# A minibinder for a LysR substrate-binding domain

A tyrosine on one of the target's strands stands out in this site: the starting binder pairs with its backbone and packs against its side chain. A hydrophobic helix and several partly charged loops complete the surface. The target is a LysR substrate-binding domain-containing protein from Massilia, and the sequence may represent one domain of it.

Target sequence: MHVAPFGAPVRFMPVASPAYLAARGTPQTPDDLRQHQCIRMRMQSGKIYRWEFARHGQAFALDVPGALILNQVGLMAEAALAGRGIAYVPDTTVRDHLQEGRLVPLLQDWCQPSSELAMYYPGHRHVPAALRAFIEVLQEVYAPA

Starting binder, a 63-residue helix and sheet fold: MTEQELKNLAEESARRVKERFGVPAIVEKDESDNEATENAEYKFLVTLPLSDGGTMPVTVFAR

In silico complex, binder last:
């Protein structure tokens, strides 16, 4: 099975307010998150979103601790702004907050670029023509310019 | 991206691939549970008919 990213590039990253970090310290590694109040996201599936990092090019996911569980990225960013903990959000959601210093990006050396969308399909020795056609069309519909 | 926006993307893609390439793709909500899409907020299954008479599943998903 193959996962093929498409769509706009995004970078998910942990963020927290300066006030939170002044009170609780700044995590230096993903493992340090175990000692922090992490703001977690419950997806529509009911599953908790796992935070994704990479070490020396090897991707891994963590189940982070925290009592606050929310279901929207914007709410997670607002909770982080209020000093409630560390949120894991797309950079595009918090760009202005990062630029103005209201949120501090964390663990950046462990964060990798990703995409907002992806496809998942069986691997083939030769990509079927139907799949090649669908991928071409999907990319055109997503980015019509 | 919203669930409706992802659905519209998948359905418009299916419409165009049928029109341009004669591939009558079928789109439905994907309720499956797998590790590769464990962080997917929304996902849709696109079933592609193949020239040999078989089908190919393609899941389009958003994080």
């Amino acid at each position: 099975m193959h996962v093929a990213p498409f769509g706009a590039p995004v970078r998910f990253m942990p963020v927290a307010s300066p006030a939170y970090l002044a009170a609780r310290g700044t995590p230096q590694t993903p493992d340090d998150l175990r000692q922090h109040q992490c703001i977690r996201m419950r997806m529509q599936s009911g599953k908790i979103y796992r935070w994704e990092f990479a070490r020396h090019g090897q991707a891994f996911a963590l189940d982070v601790p925290g009592a606050l569980i929310l279901n929207q990225v914007g709410l997670m960013a607002e909770a982080a702004l209020a000093g409630r903990g560390i949120a894991y959000v797309p950079d595009t959601t918090v760009r202005d907050h990062l630029q103005e210093g209201r949120l501090v990006p964390l663990l950046q050396d462990w964060c990798q670029p990703s995409s907002e969308l992806a496809m998942y399909y069986p691997g083939h020795r030769h990509v079927p023509a139907a799949l090649r056609a669908f991928i071409e069309v999907l990319q055109e519909v997503y980015a019509p310019a | 991206m919203t669930e409706q926006e992802l659905k519209n993307l998948a359905e418009e893609s299916a419409r165009r691939v049928k029109e341009r390439f004669g591939v009558p793709a079928i789109v439905e909500k994907d309720e499956s549970d797998n590790e590769a899409t464990e962080n997917a907020e929304y996902k849709f299954l696109v079933t592609l008919p193949l020239s040999d008479g078989g089908t190919m599943p393609v899941t389009v998903f958003a994080r």

All structures are predictions, and changes in binding are a computational model's judgment of them, not measurements. Each round applies swaps to the baseline, the best binder so far.

## The paired strand and its surroundings

Round 1 makes E38L and R63Q, replacing binder residues that form salt bridges with target R50 and E52, respectively. The pair is predicted to be tolerated, with no gain, and the baseline stays. L38 packs against R50, while Q63 keeps a backbone hydrogen bond to target E116 and adds a bond to the S115 backbone. These contacts may compensate for the lost charges.

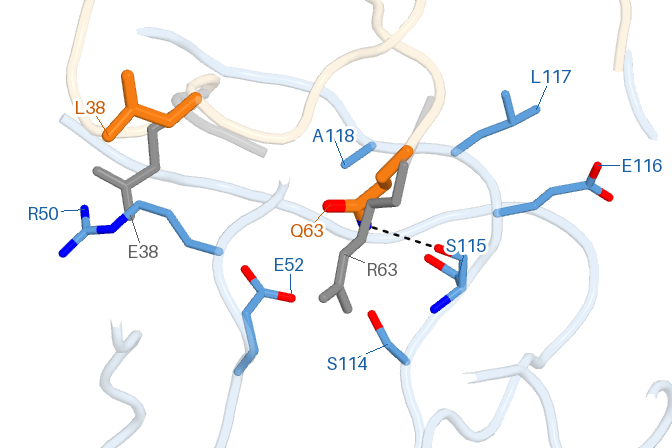
R63Q and E38L near target R50, E52, S115 and E116, with old side chains gray, new ones orange and target residues blue. In every panel, a dashed line is a polar contact in that particular model; the description keeps to bonds found in a majority of the models.

Round 2 combines L9F, S13A, A36L and V60A. Binder L9 lies against target F6, L138, V141 and Y142, S13 against F134 and L138, A36 against Y120, and V60 against F6 and F134. Predicted binding is much weaker, and the swaps are dropped. A13 keeps its partners and L36 adds target M1 and V3, but F9 loses F6 and L138, and A60 makes only marginal contact. A bulky ring and a shortened side chain may both disturb the hydrophobic packing.

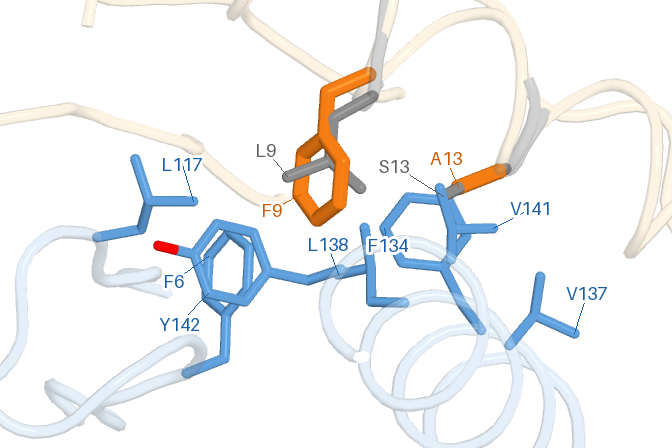
L9F and S13A beside target F6, F134, L138, V141 and Y142.

Round 3 introduces N39Y and F61L. Binder N39 touches target Y49 and hydrogen-bonds to E52 and the R50 backbone; F61 pairs with the A118 backbone and covers A118, M119 and Y120. Predicted binding is essentially unchanged, so neither swap is kept. Y39 retains only Y49, and L61 only A118, including the backbone bond. The strand pairing may matter more than the ring.

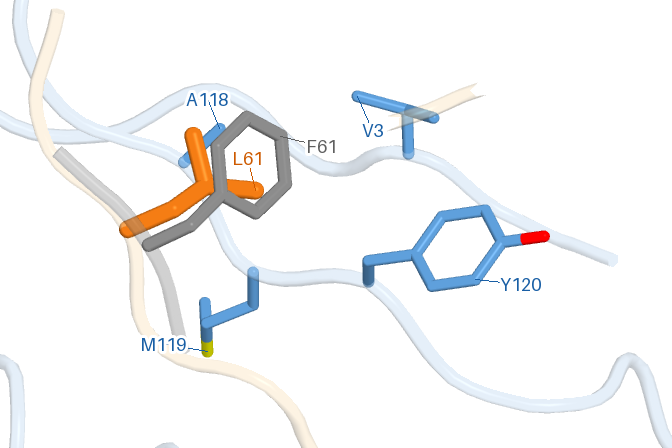
F61L against target V3, A118, M119 and Y120.

Round 4 pairs S13A, facing target F134 and L138, with M56Y, where the methionine contacts target P122, H124, P128 and L131. The result is computed to be neutral, and the baseline stands. A13 holds the same partners, while Y56 adds Y121 and a hydrogen bond to the P122 backbone. This spot seems to have room for a ring without rewarding it.

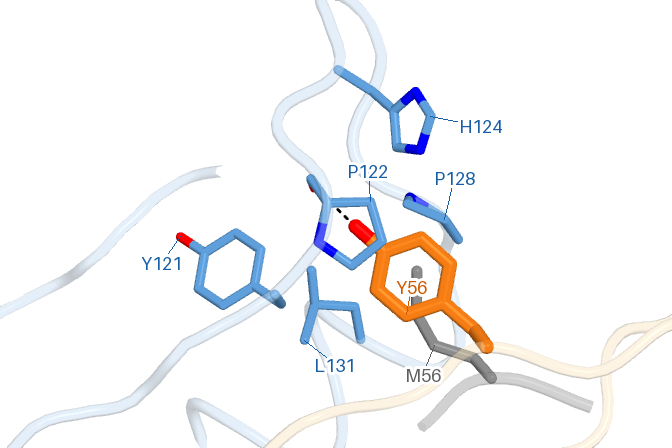
M56Y among target Y121, P122, H124, P128 and L131.

Round 5 tests P57N, whose proline rests on target P122, with F61L, whose ring spans target A118 to Y120. Both together are predicted to be tolerated, though they are not adopted. N57 merely grazes the target, and L61 again keeps its bond to A118, suggesting that the backbone supplies much of the hold here.

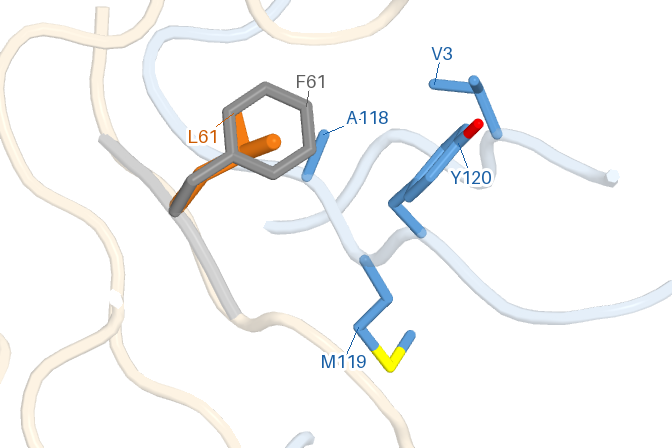
F61L beside target A118, M119 and Y120.

## The sheet and the adjoining helix

Round 6 makes F21Y and E41M. Binder F21 sits on target A133 and V137, and E41 touches target M43. This design is predicted to bind more tightly and becomes the baseline. Y21 adds a hydrogen bond to target E136, and the new methionine reaches target F12, M41, Y49 and V73. A flexible nonpolar chain plausibly suits that cluster better than a carboxylate, although the two swaps are not separated.

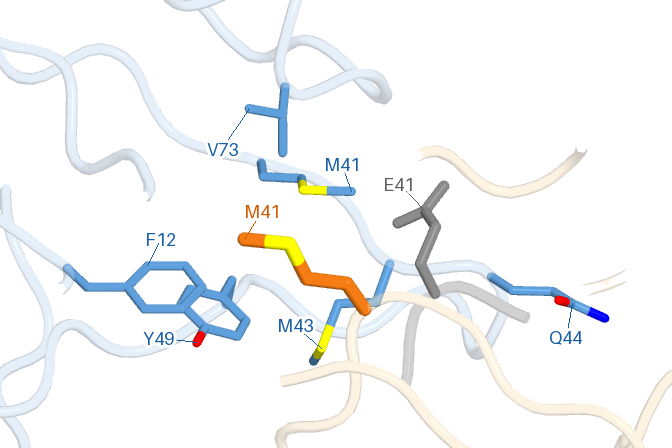
E41M with target F12, M41, M43, Y49 and V73.

Round 7 brings S51P and A62Y. Binder S51 has no lasting target contact, and A62 only brushes target E116 and L117. The change is computed to be favorable, and both swaps carry forward. Y62 packs on target F12, E116 and L117, apparently filling space that alanine leaves open. P51 stays off the target but could help by stiffening its loop.

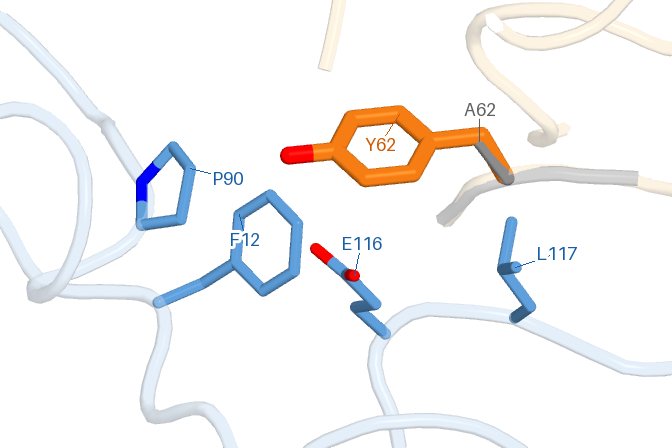
A62Y near target F12, P90, E116 and L117.

Round 8 applies S13Y, where serine faces target F134 and L138, and V58Y, where valine meets target M119 and Y121. The pair is predicted to be severely damaging and is discarded. Y58 adds target L131 and F134, and Y13 shifts to F6, L138 and V141. Meanwhile binder L9, V17 and Y21 lose contacts along the target helix, so the rings may be wedging the surfaces apart.

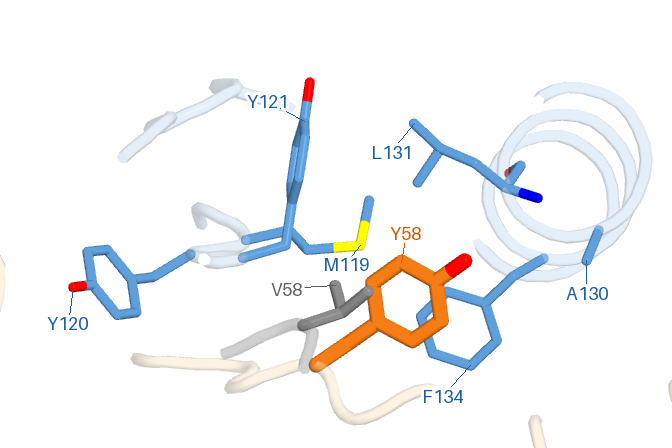
V58Y among target M119, Y121, L131 and F134.

## The hydrophobic face and nearby loops

Round 9 tries L9W and N39W. Binder L9 contacts target F6, L138, V141 and Y142, while N39 packs on target Y49 and R50 and bonds to R50 and E52. Predicted binding is far weaker, leaving the baseline in place. W9 trades F6 and L138 for L117, W39 has no stable partner, and binder Y62 loses target F12. Either tryptophan may be too large for the original fit.

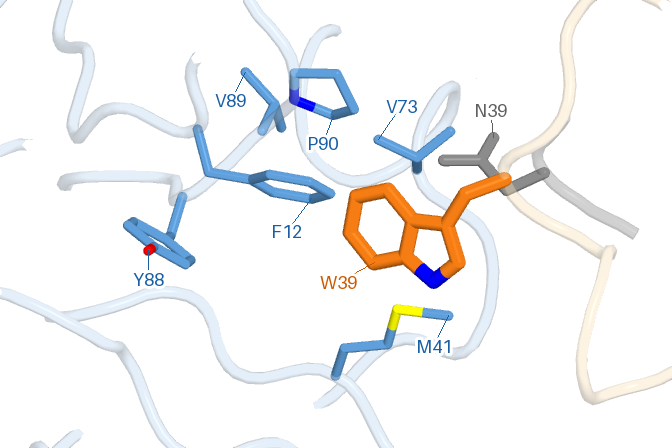
N39W with target F12, M41, V73 and Y88, the old binder overlaid on the new pose.

Round 10 combines L6G, V17T, L48Q and V58P. Binder L6 grazes target L117; V17 covers A133, F134 and V137; L48 covers A130, L131 and F134; and V58 meets M119 and Y121. The set is computed to be highly unfavorable and is rejected. The binder cannot be placed reliably, so its new contacts are unknown. Polar groups on a nonpolar face, glycine in a helix and proline in a strand could each contribute.

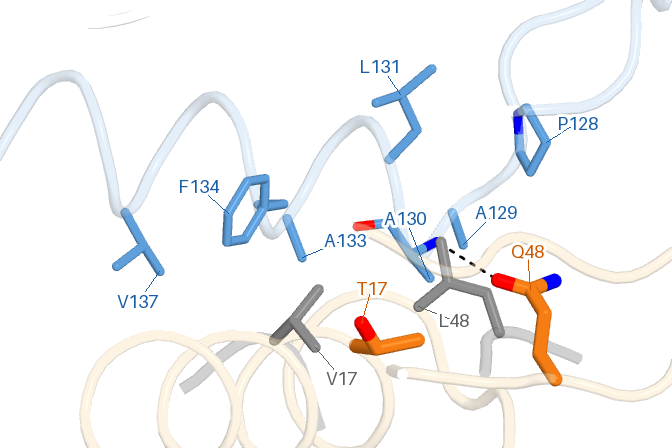
L48Q and V17T near target A130, L131, A133, F134 and V137.

Round 11 makes L9I, S13A, P24D and K29P. Binder L9 and S13 lie on the target patch around L138, P24 has no regular partner, and K29 touches target Q44. Predicted binding holds about level, and the baseline is retained. A13 keeps its contacts, while D24 and P29 contribute little or none. I9 touches only target Y142, which suggests that lost contacts at position 9 are less costly than added bulk.

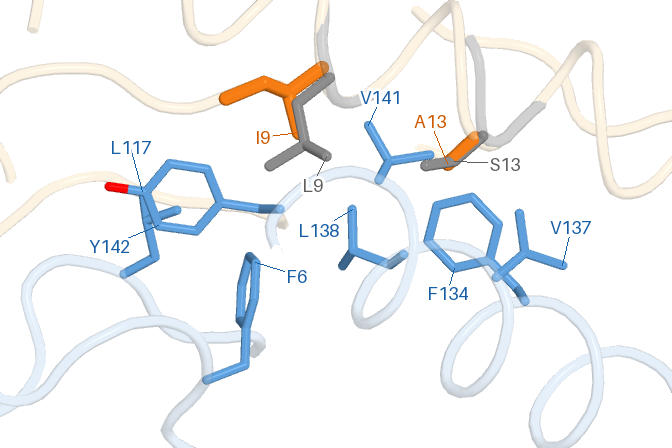
L9I and S13A beside target F6, F134, L138 and Y142.

Round 12 introduces M1A and M41L. Binder M1 rests on target L117, and binder M41 on target F12, M41, Y49 and V73. The variant is predicted to bind much more weakly and is set aside. A1 just skims target T93, L41 misses V73, and binder Y62 loses F12. Branched leucine may fit the cluster less well than methionine, but the terminal swap could share the blame.

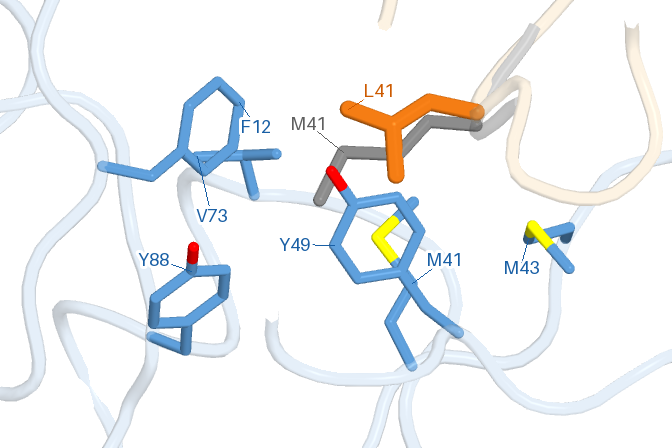
M41L within target F12, M41, Y49 and V73.

## The interface rim and helix packing

Round 13 tests Y21I and E38Y. Binder Y21 contacts target A133 and V137 and bonds to E136, while E38 forms a salt bridge with target R50. The swaps are predicted to be tolerated, without displacing the baseline. I21 keeps only A133; Y38 packs on target K47 and R50 and bonds to the I48 backbone. Binder E35 takes over the R50 bridge, perhaps offsetting the loss. Binder M41 also slips off target F12 and V73, so those contacts are not always essential.

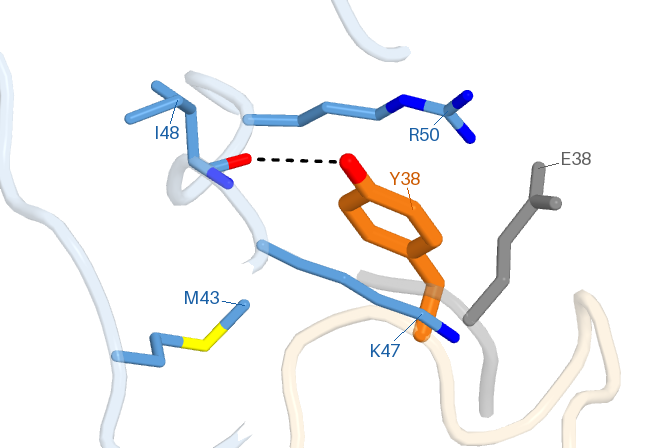
E38Y near target K47, I48 and R50.

Round 14 pairs M1E, at the binder's contact with target L117, with L9F, at its contact with F6, L138, V141 and Y142. Predicted binding is substantially weaker, and neither swap is retained. E1 finds no steady partner, F9 exchanges F6 and L138 for L117, and binder M41 and Y62 both leave target F12. As in rounds 2 and 9, a ring at position 9 may displace the binder.

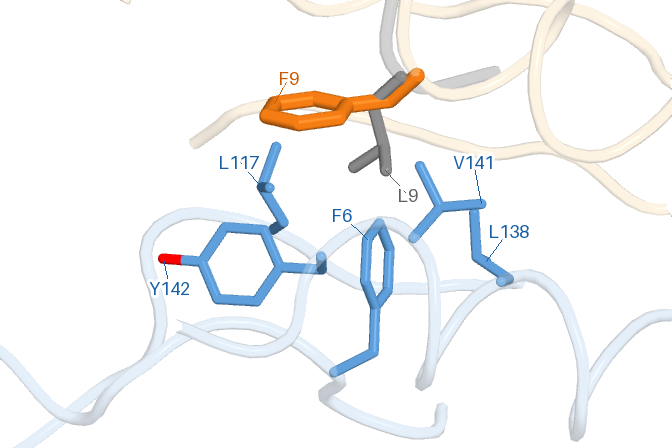
L9F among target F6, L117, L138, V141 and Y142.

Round 15 applies M1Q, R20H, F61M and Y62M. Binder M1 touches target L117, R20 bridges to E140, F61 spans A118 to Y120, and Y62 covers F12, E116 and L117. The combination is computed to be unfavorable, so the baseline stays. Q1 and H20 disengage, M61 keeps only A118, and M62 only L117. Because leucine at 61 is tolerated with similar contacts, the losses at the other positions are likelier causes.

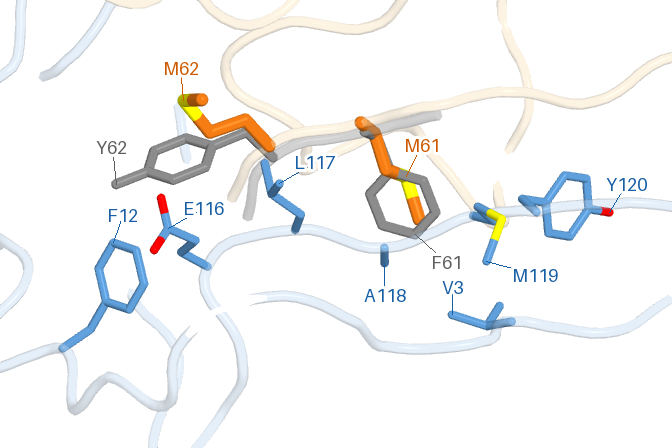
F61M and Y62M with target F12, E116, L117, A118 and Y120.

Round 16 makes A10L, S13A, Y21F and N34D. Binder A10 grazes target F134, S13 faces F134 and L138, Y21 contacts A133, V137 and E136, and N34 lies on Y120. The set is predicted to be advantageous and becomes the baseline. L10 packs on target L138, D34 adds a hydrogen bond to Y120, and A13 keeps its partners. F21 gives up the E136 bond, which therefore seems dispensable. The new contacts of L10 and D34 are plausible sources of the gain, though neither is isolated.

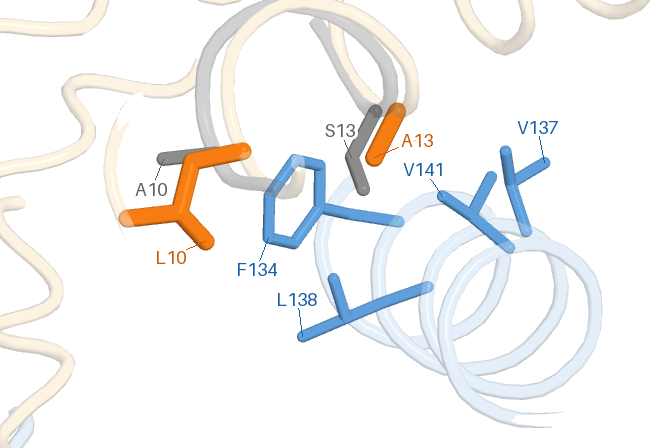
S13A and A10L against target F134, V137, L138 and V141.

Round 17 combines R20F, D34E, T37D and A40V. Binder R20 bridges to target E136 and E140, D34 and T37 engage Y120, and A40 brushes M43 and Y49. This design is predicted to bind far more weakly and is dropped. F20, E34 and D37 lack stable contacts, V40 only skims M43, and binder A36 also leaves Y120. Losing both the salt bridges and the loop's hold on Y120 probably accounts for the decline.

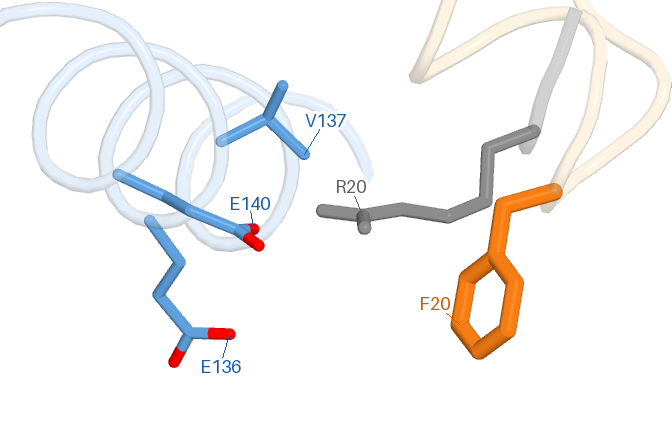
R20F beside target E136, V137 and E140.

## The resulting complex

The best design is that of round 16, carrying A10L, S13A, N34D, E41M, S51P and A62Y. Its interface is modelled with confidence, and its predicted binding is much stronger than the starting binder's.

Final sequence: MTEQELKNLLEEAARRVKERFGVPAIVEKDESDDEATENAMYKFLVTLPLPDGGTMPVTVFYR

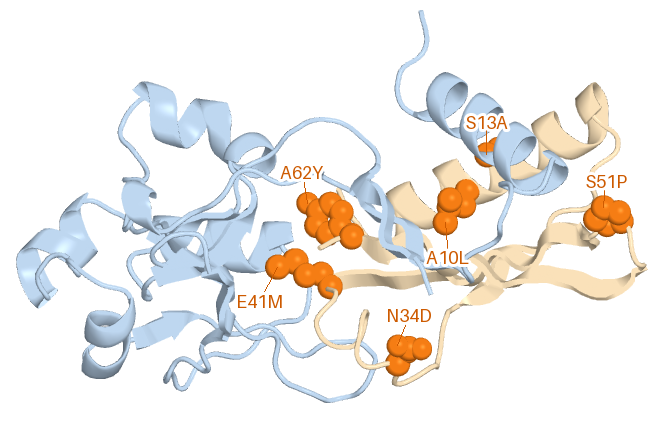
The whole complex, with the target pale blue, the binder pale orange and side chains that differ from the start as orange spheres.

## What the target wants

The predictions favor a binder strand whose backbone, at positions 59 and 61, pairs with target Y120 and A118. Against the target helix from A130 to Y142, they favor nonpolar side chains of matched size: leucine or isoleucine at binder 9, leucine at 10, a small residue at 13, valine at 17 and leucine at 48, with valine at 58 and 60 nearby. Methionine at 41 and tyrosine at 62 suit the cluster around target F12. At the rim, the favored design has arginine at 20 facing target E136 and E140, and aspartate at 34 and threonine at 37 on Y120.

Binder positions 21, 38, 56, 57, 61 and 63 appear more permissive. The changes to avoid are rings at 9, 13 or 58, tryptophan at 39, polar or backbone-disrupting residues on the hydrophobic face, and loss of the arginine at 20. Replacing methionine at 1 or 41 also warrants caution. Each of these preferences is inferred from swaps made in combination.